Biochemist: The target is a NAC domain-containing protein from Oryza: MLFFPRPIPKDLITFYLPRLIAGKPTKDTEKFVCRADVYGSEPSDLAGKFAPVPRCEKGGRLFFTSCKRHKGSSTRKERTAGDGTWVRQNSKGVKNKAGVKVGETQNFRFKKDGSYTDWLMEEHHCCRQQAVAGDEEPVICRMYVSPRAPPDSAARQESAAFVQQKPAPQVSEPPCDKKKRDDVAEEAPAAA

The starting design is an 83-residue minibinder: SKILKKILDIILNSYYKMIKSVLENTGDIEKVKSLMEDIMSIAYIYGKKNEKLFDKYFDKIAKVLDDYGLSWPEILALGEDEQ

In silico complex, binder last:
Amino acid sequence: MLFFPRPIPKDLITFYLPRLIAGKPTKDTEKFVCRADVYGSEPSDLAGKFAPVPRCEKGGRLFFTSCKRHKGSSTRKERTAGDGTWVRQNSKGVKNKAGVKVGETQNFRFKKDGSYTDWLMEEHHCCRQQAVAGDEEPVICRMYVSPRAPPDSAARQESAAFVQQKPAPQVSEPPCDKKKRDDVAEEAPAAA
Amino acid sequence: SKILKKILDIILNSYYKMIKSVLENTGDIEKVKSLMEDIMSIAYIYGKKNEKLFDKYFDKIAKVLDDYGLSWPEILALGEDEQ
Repeated sequence: MLFFPRPIPKDLITFYLPRLIAGKPTKDTEKFVCRADVYGSEPSDLAGKFAPVPRCEKGGRLFFTSCKRHKGSSTRKERTAGDGTWVRQNSKGVKNKAGVKVGETQNFRFKKDGSYTDWLMEEHHCCRQQAVAGDEEPVICRMYVSPRAPPDSAARQESAAFVQQKPAPQVSEPPCDKKKRDDVAEEAPAAA
Repeated sequence: SKILKKILDIILNSYYKMIKSVLENTGDIEKVKSLMEDIMSIAYIYGKKNEKLFDKYFDKIAKVLDDYGLSWPEILALGEDEQ
């Protein structure tokens, strides 16, 4: 099993997302990008159901999902998920080498019961898809625990929960049962 | 362990420089892919205990590829679109 580099936002927007939309992901994409309704449950629930990506083990989980489209208003900066809310912290434009904007990464922190948690999310948007009419936009999300979270943070424990919930191994169960427990923390580059 | 990390840094820097040189002088994308696969094989063995070191060089290589209009996943996927 090869240790793969963490995808940068430009690659997520210009390479991975279009292939996922077209139904033609690469074989490696199928190993580390999960399809889920990211906004249908809380990050703790998602972490219990989906393994961290192999080459982004400390970088969290990648999801191909859909989000509601924003039109014209910068004041609507929230995504409800379960009993909590992803609250947008900032947004960063993503440009190709020619300086052309190809998309943006919106950065969120999960808030529940009036308090911010240590769950972070990058929501990667392609400009071409943002221009399409409709209720929902396909995106890639990276959901991860803040590198600055204390070791005893609930989010760290929740992120580790997938291994604890995995049933007894099946014969030839391929991807999610490998030793992918916490080892070394990593800085999140795009958060506020 | 400190000695290993130093040796890994030298090896990875050598691969980074080779990739940069190939891109500058020949543009031989198959050679770039081969060099990237070598780095990934080394990361399979040593990456878990040296993640920051490998991430450093993965980022440097991604930046150099970007300067030439290329990306890590495009190069690794060479040949997958042949069907």

How does it sit?

Structural biologist: Every structure and effect on binding here comes from prediction, not laboratory measurement. Binder residues M40, A43, Y44, F58 and W72 gather around the target's hydrophobic N-terminal loop, M1 to P5. On binder helix 4, P73 and E74 meet the target helix carrying F15. The binder's D66, D67 and D81 form salt bridges with target K10, K97 and R19, respectively.

Biochemist: After S71→K, does the binder attach better?

Structural biologist: No, it is predicted to attach less well. This loop serine grazes target K10 and D11; with lysine, the binder cannot be placed reliably. Repulsion from target K10 may contribute.

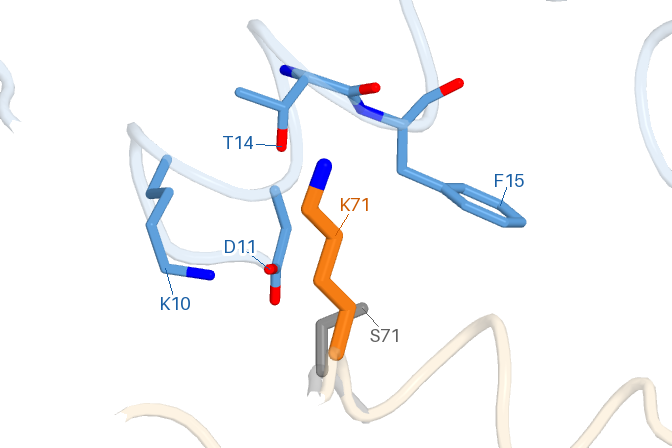
S71→K, with the old side chain gray, the new orange, and target K10, D11, T14 and F15 blue, overlaid on the earlier pose. Dashes in these pictures mark polar contacts in a single prediction; the text counts only contacts that most of the models share.

Biochemist: If we make E80→Q, do we lose affinity?

Structural biologist: No, predicted affinity holds. On helix 4, E80 hydrogen-bonds to the backbone of target K27 but lies near negatively charged target D28. Glutamine makes no lasting contact, and the binder's D81 loses its salt bridge. Reduced repulsion may offset those losses. The starting design remains the current lead.

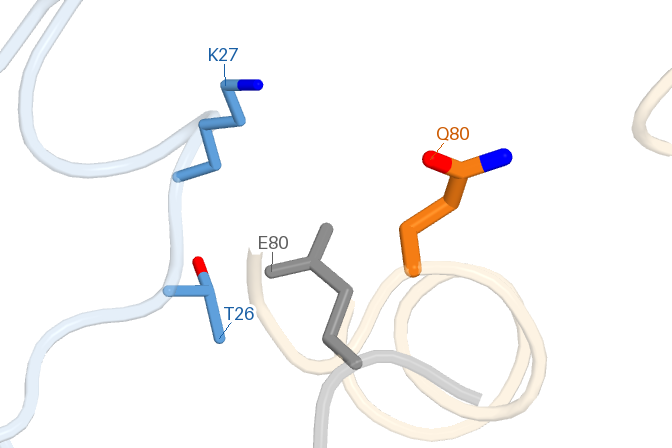
E80→Q beside target T26 and K27.

Biochemist: S71→N: keep or toss?

Structural biologist: Either; modelled binding is about the same. Asparagine rests against target D11 and hydrogen-bonds to it, where serine only brushes it. An added hydrogen bond need not pay, since it can replace bonds to water. The change is not carried forward.

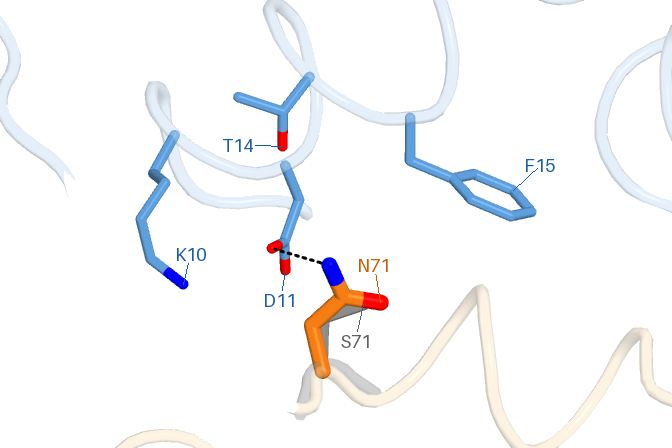
S71→N near target K10, D11, T14 and F15.

Biochemist: Does S41→F damage the interface?

Structural biologist: No, it is expected to benefit binding, and this design becomes the current lead. Neither residue at this helix 2 position steadily touches the target, so the contacts leave the gain unexplained.

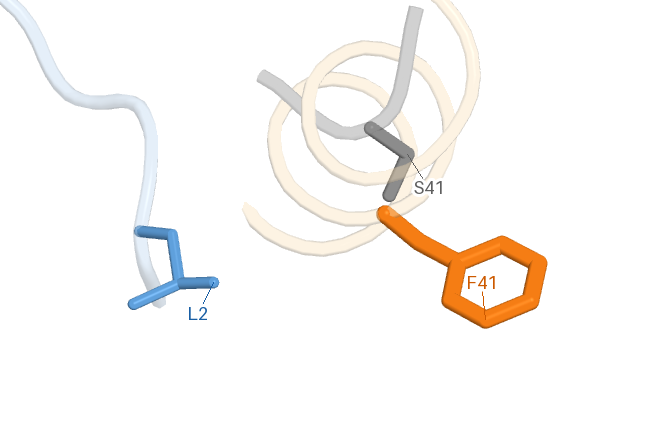
S41→F with target L2.

Biochemist: Would D81→G strengthen the grip?

Structural biologist: No, the computed grip weakens. Glycine removes helix 4's salt bridge to target R19, and binder M40 loses contact with target M1. The missing charge pair is a plausible cause, though glycine may also loosen the helix.

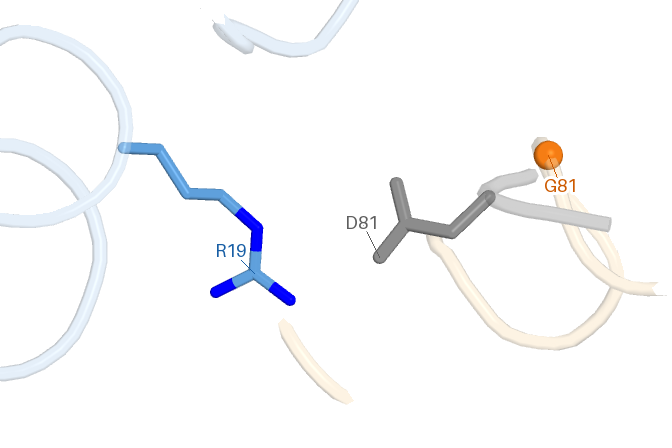
D81→G beside target R19.

Biochemist: Consider A43→G. Does it raise, lower or preserve binding?

Structural biologist: It raises predicted binding greatly. Alanine on helix 2 lies against target F3, which glycine only skims. Meanwhile, binder M40 trades target M1 for L2 and F3, forming a backbone-to-backbone hydrogen bond with the latter, while binder E51 leaves target F3. Removing the methyl group may let the target loop settle closer. The current lead now carries S41→F/A43→G.

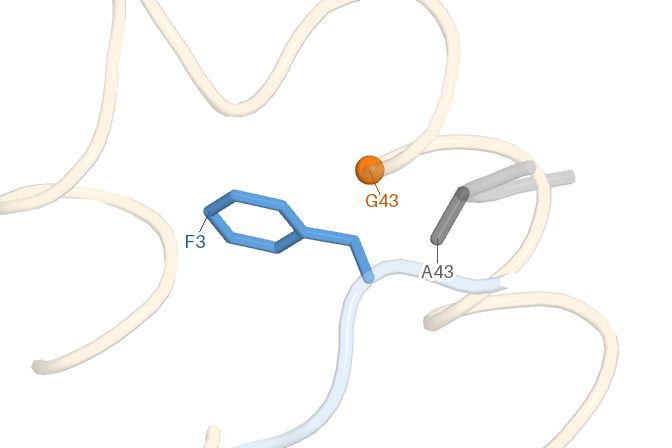
A43→G beside target F3.

Biochemist: Does the binder attach better after F54→T?

Structural biologist: No, it attaches less well in the prediction. The helix 3 phenylalanine presses against target F3, which threonine seems too short to reach. Binder Y44 picks up that residue, but contacts with target F4 and a salt bridge to target R55 disappear.

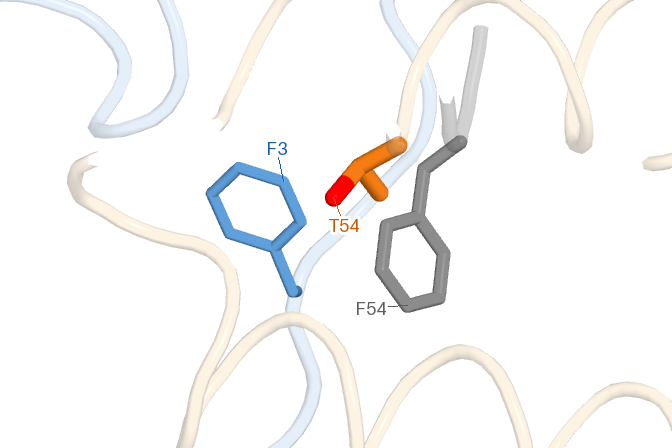
F54→T with target F3.

Biochemist: Do we lose affinity with P73→S?

Structural biologist: Yes, predicted affinity falls sharply. Proline nestles against target D11, F15 and Y16, whereas the serine design finds no dependable placement. The ring probably supplies both a nonpolar surface and rigidity near the start of helix 4.

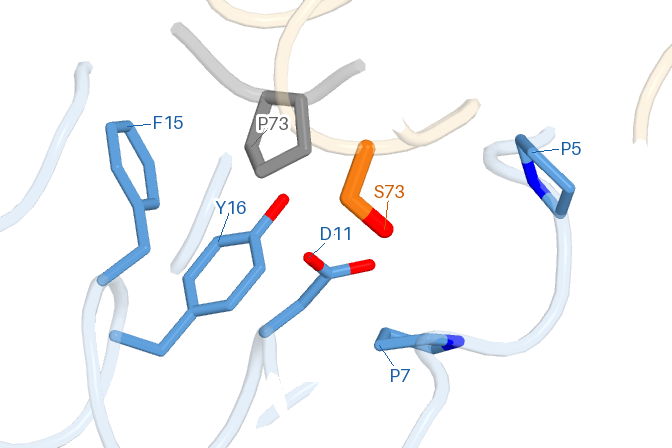
P73→S among target P5, P7, D11, F15 and Y16.

Biochemist: Keep or toss D66→H?

Structural biologist: Toss; modelled binding is far worse. This helix 3 aspartate pairs with target K10 and contacts target K97, including through a backbone hydrogen bond. With histidine the binding arrangement is uncertain, plausibly because a bulky, mostly neutral ring suits those lysines poorly.

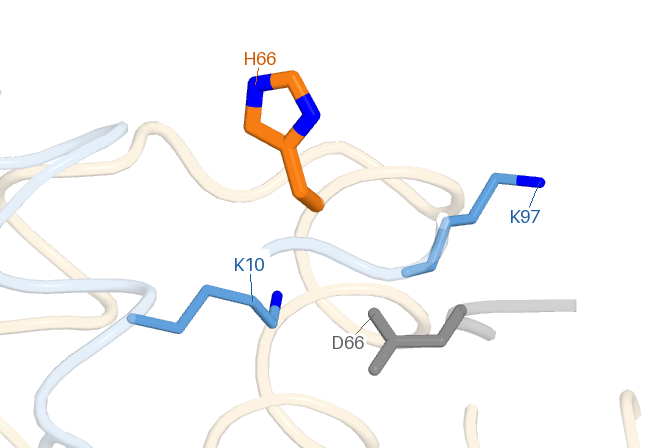
D66→H overlaid on the earlier pose, with target K10 and K97.

Biochemist: Does F54→H harm the interface?

Structural biologist: Yes, binding is expected to suffer. Histidine still meets target F3, but binder F58 loses its packing against target F4, as does binder D66 against target K97. Together with threonine, this suggests position 54 needs hydrophobicity as well as reach.

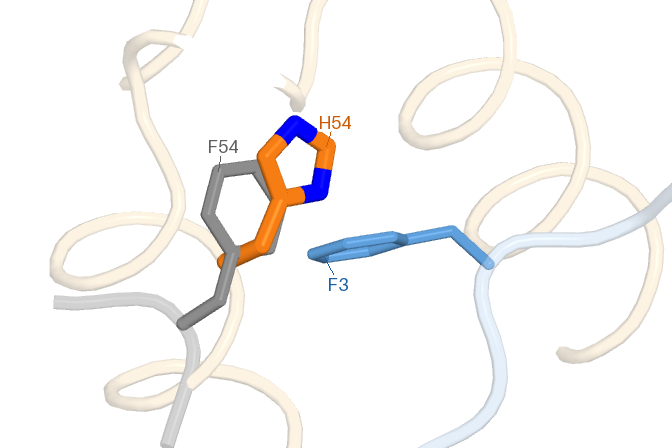
F54→H beside target F3.

Biochemist: Would F41→M tighten the grip?

Structural biologist: Yes, predicted binding strengthens. In the current lead, F41 touches target L2. Methionine has no steady partner, but the binder shifts: its M40 releases target L2 and F3, while on helix 1 its L4 meets both and its I7 meets target F3. The gain may come from this rearrangement. M41 joins G43 in the current lead.

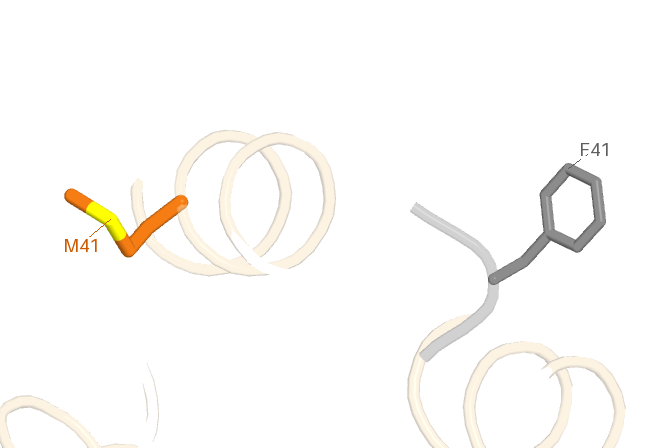
F41→M, with the old binder overlaid on the new pose.

Biochemist: Consider L76→Y. Is binding raised, lowered or preserved?

Structural biologist: Greatly lowered, by prediction. Leucine on helix 4 fits against target F3 and P5. Tyrosine additionally reaches target M1, F4 and D28, but binder W72 loses its hydrogen bond to the backbone of target F4. The larger ring may disturb the loop's fit despite touching more of it.

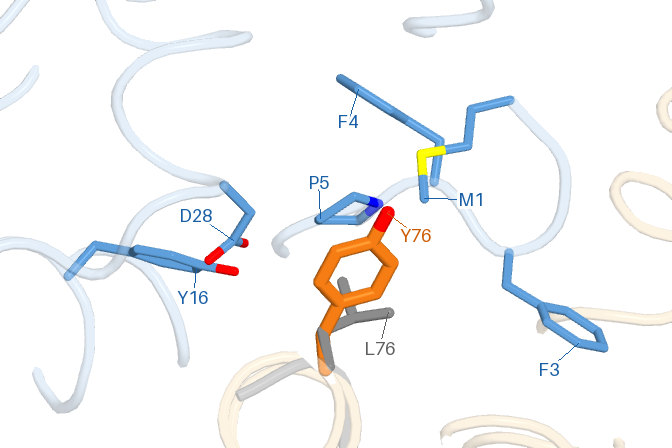
L76→Y among target M1, F3, F4, P5, Y16 and D28.

Biochemist: After D66→E, is attachment better?

Structural biologist: No, it is predicted to be much poorer. Glutamate keeps the salt bridge to target K10 and the backbone hydrogen bond with target K97, but loses the salt bridge to the latter. Contacts elsewhere with target L2, F3 and R6 also go. Length appears to matter even when charge is preserved.

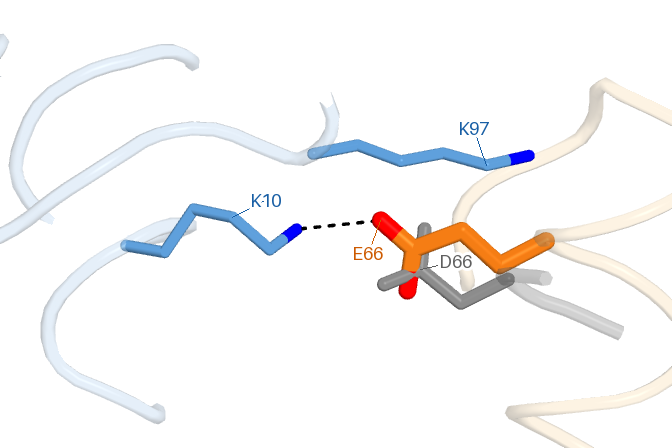
D66→E beside target K10 and K97.

Biochemist: If we make E74→I, does affinity drop?

Structural biologist: Yes, computed affinity drops steeply. Glutamate on helix 4 leans on target F15; with isoleucine, no convincing bound arrangement emerges. A hydrophobic replacement might seem suitable beside phenylalanine, but branching close to the backbone could fit badly. The contacts do not settle the cause.

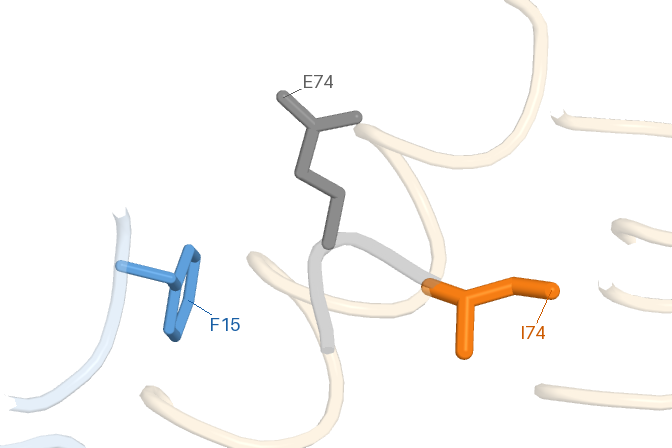
E74→I overlaid on the earlier pose, with target F15.

Biochemist: N50→I: keep or toss?

Structural biologist: Toss; predicted binding worsens greatly. The loop asparagine only brushes target L2, and isoleucine has no stable contact. The binder shifts, gaining contacts with target P5 and R6 but pulling its own L4 and I7 off the target. Asparagine may help shape the turn into helix 3.

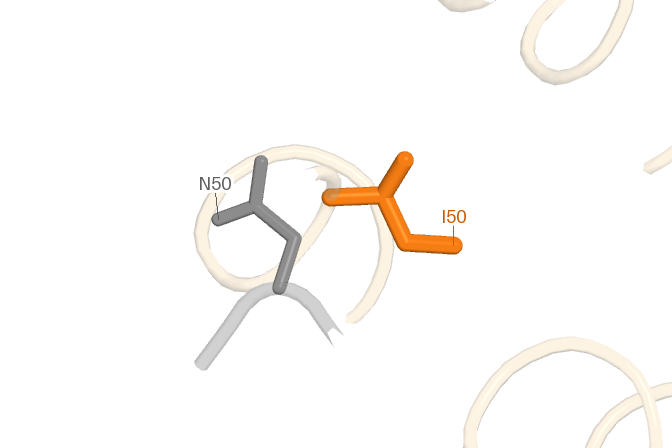
N50→I, with the old binder overlaid on the new pose.

Biochemist: Does L76→R damage the interface?

Structural biologist: Yes, binding is expected to suffer badly. Leucine sits against target F3 and P5, while the arginine design has no trustworthy placement. A long, charged side chain probably suits this nonpolar patch poorly. Like tyrosine, it may also be too large.

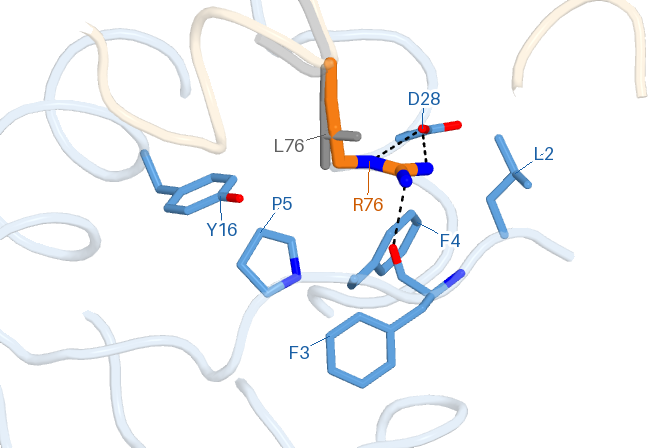
L76→R among target L2, F3, F4, P5, Y16 and D28.

Biochemist: Would E51→Q strengthen the hold?

Structural biologist: No, the modelled hold is far weaker. On helix 3, glutamate hydrogen-bonds to the backbone of target M1, touches target L2 and forms a salt bridge with target R55. Glutamine merely grazes target F3, and binder I45, Y46 and D55 lose contacts too. Since the two side chains have similar shapes, the charge probably anchors this region.

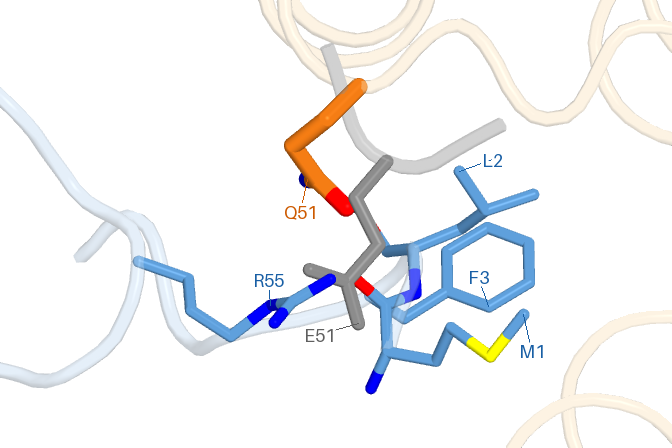
E51→Q with target M1, L2, F3 and R55.

Biochemist: Which design ranks best overall?

Structural biologist: The one carrying S41→M/A43→G, with a confidently modelled interface and far better predicted binding than the start: SKILKKILDIILNSYYKMIKSVLENTGDIEKVKSLMEDIMMIGYIYGKKNEKLFDKYFDKIAKVLDDYGLSWPEILALGEDEQ

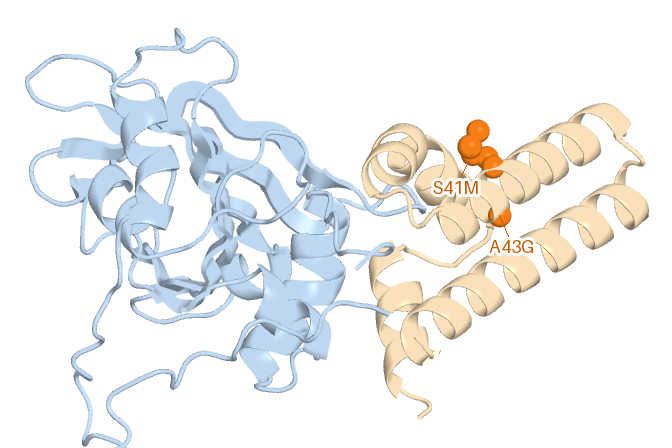
The whole final complex, with the target pale blue, the binder pale orange and the changes S41→M/A43→G as orange spheres.

Biochemist: What does this target want from a binder?

Structural biologist: The predictions favor a hydrophobic cradle for target L2, F3 and P5, built from binder L4, I7, I11, I45, Y46, F54, W72 and L76. Among the residues compared, position 54 does best with a nonpolar ring and 76 with leucine. Glycine at 43 and methionine at 41 seem to help indirectly, through how the two chains settle together. Against the target helix around F15, the preference is for binder P73 and E74.

Around that core, the predictions favor acidic side chains facing basic ones: binder E51 and D55 toward target R55, binder D55 also toward target R6, and the short binder D66 between target K10 and K97. Binder N50 and D81 are worth retaining, although neither is a main contact in the final design. Asparagine at 71 and glutamine at 80 are tolerated in the starting design.

They disfavor lysine at 71, smaller polar residues at 54, extra bulk or positive charge at 76, replacing the proline at 73 with serine, isoleucine at 50 or 74, removing the charge at 51 or 66, and even lengthening the acid at 66.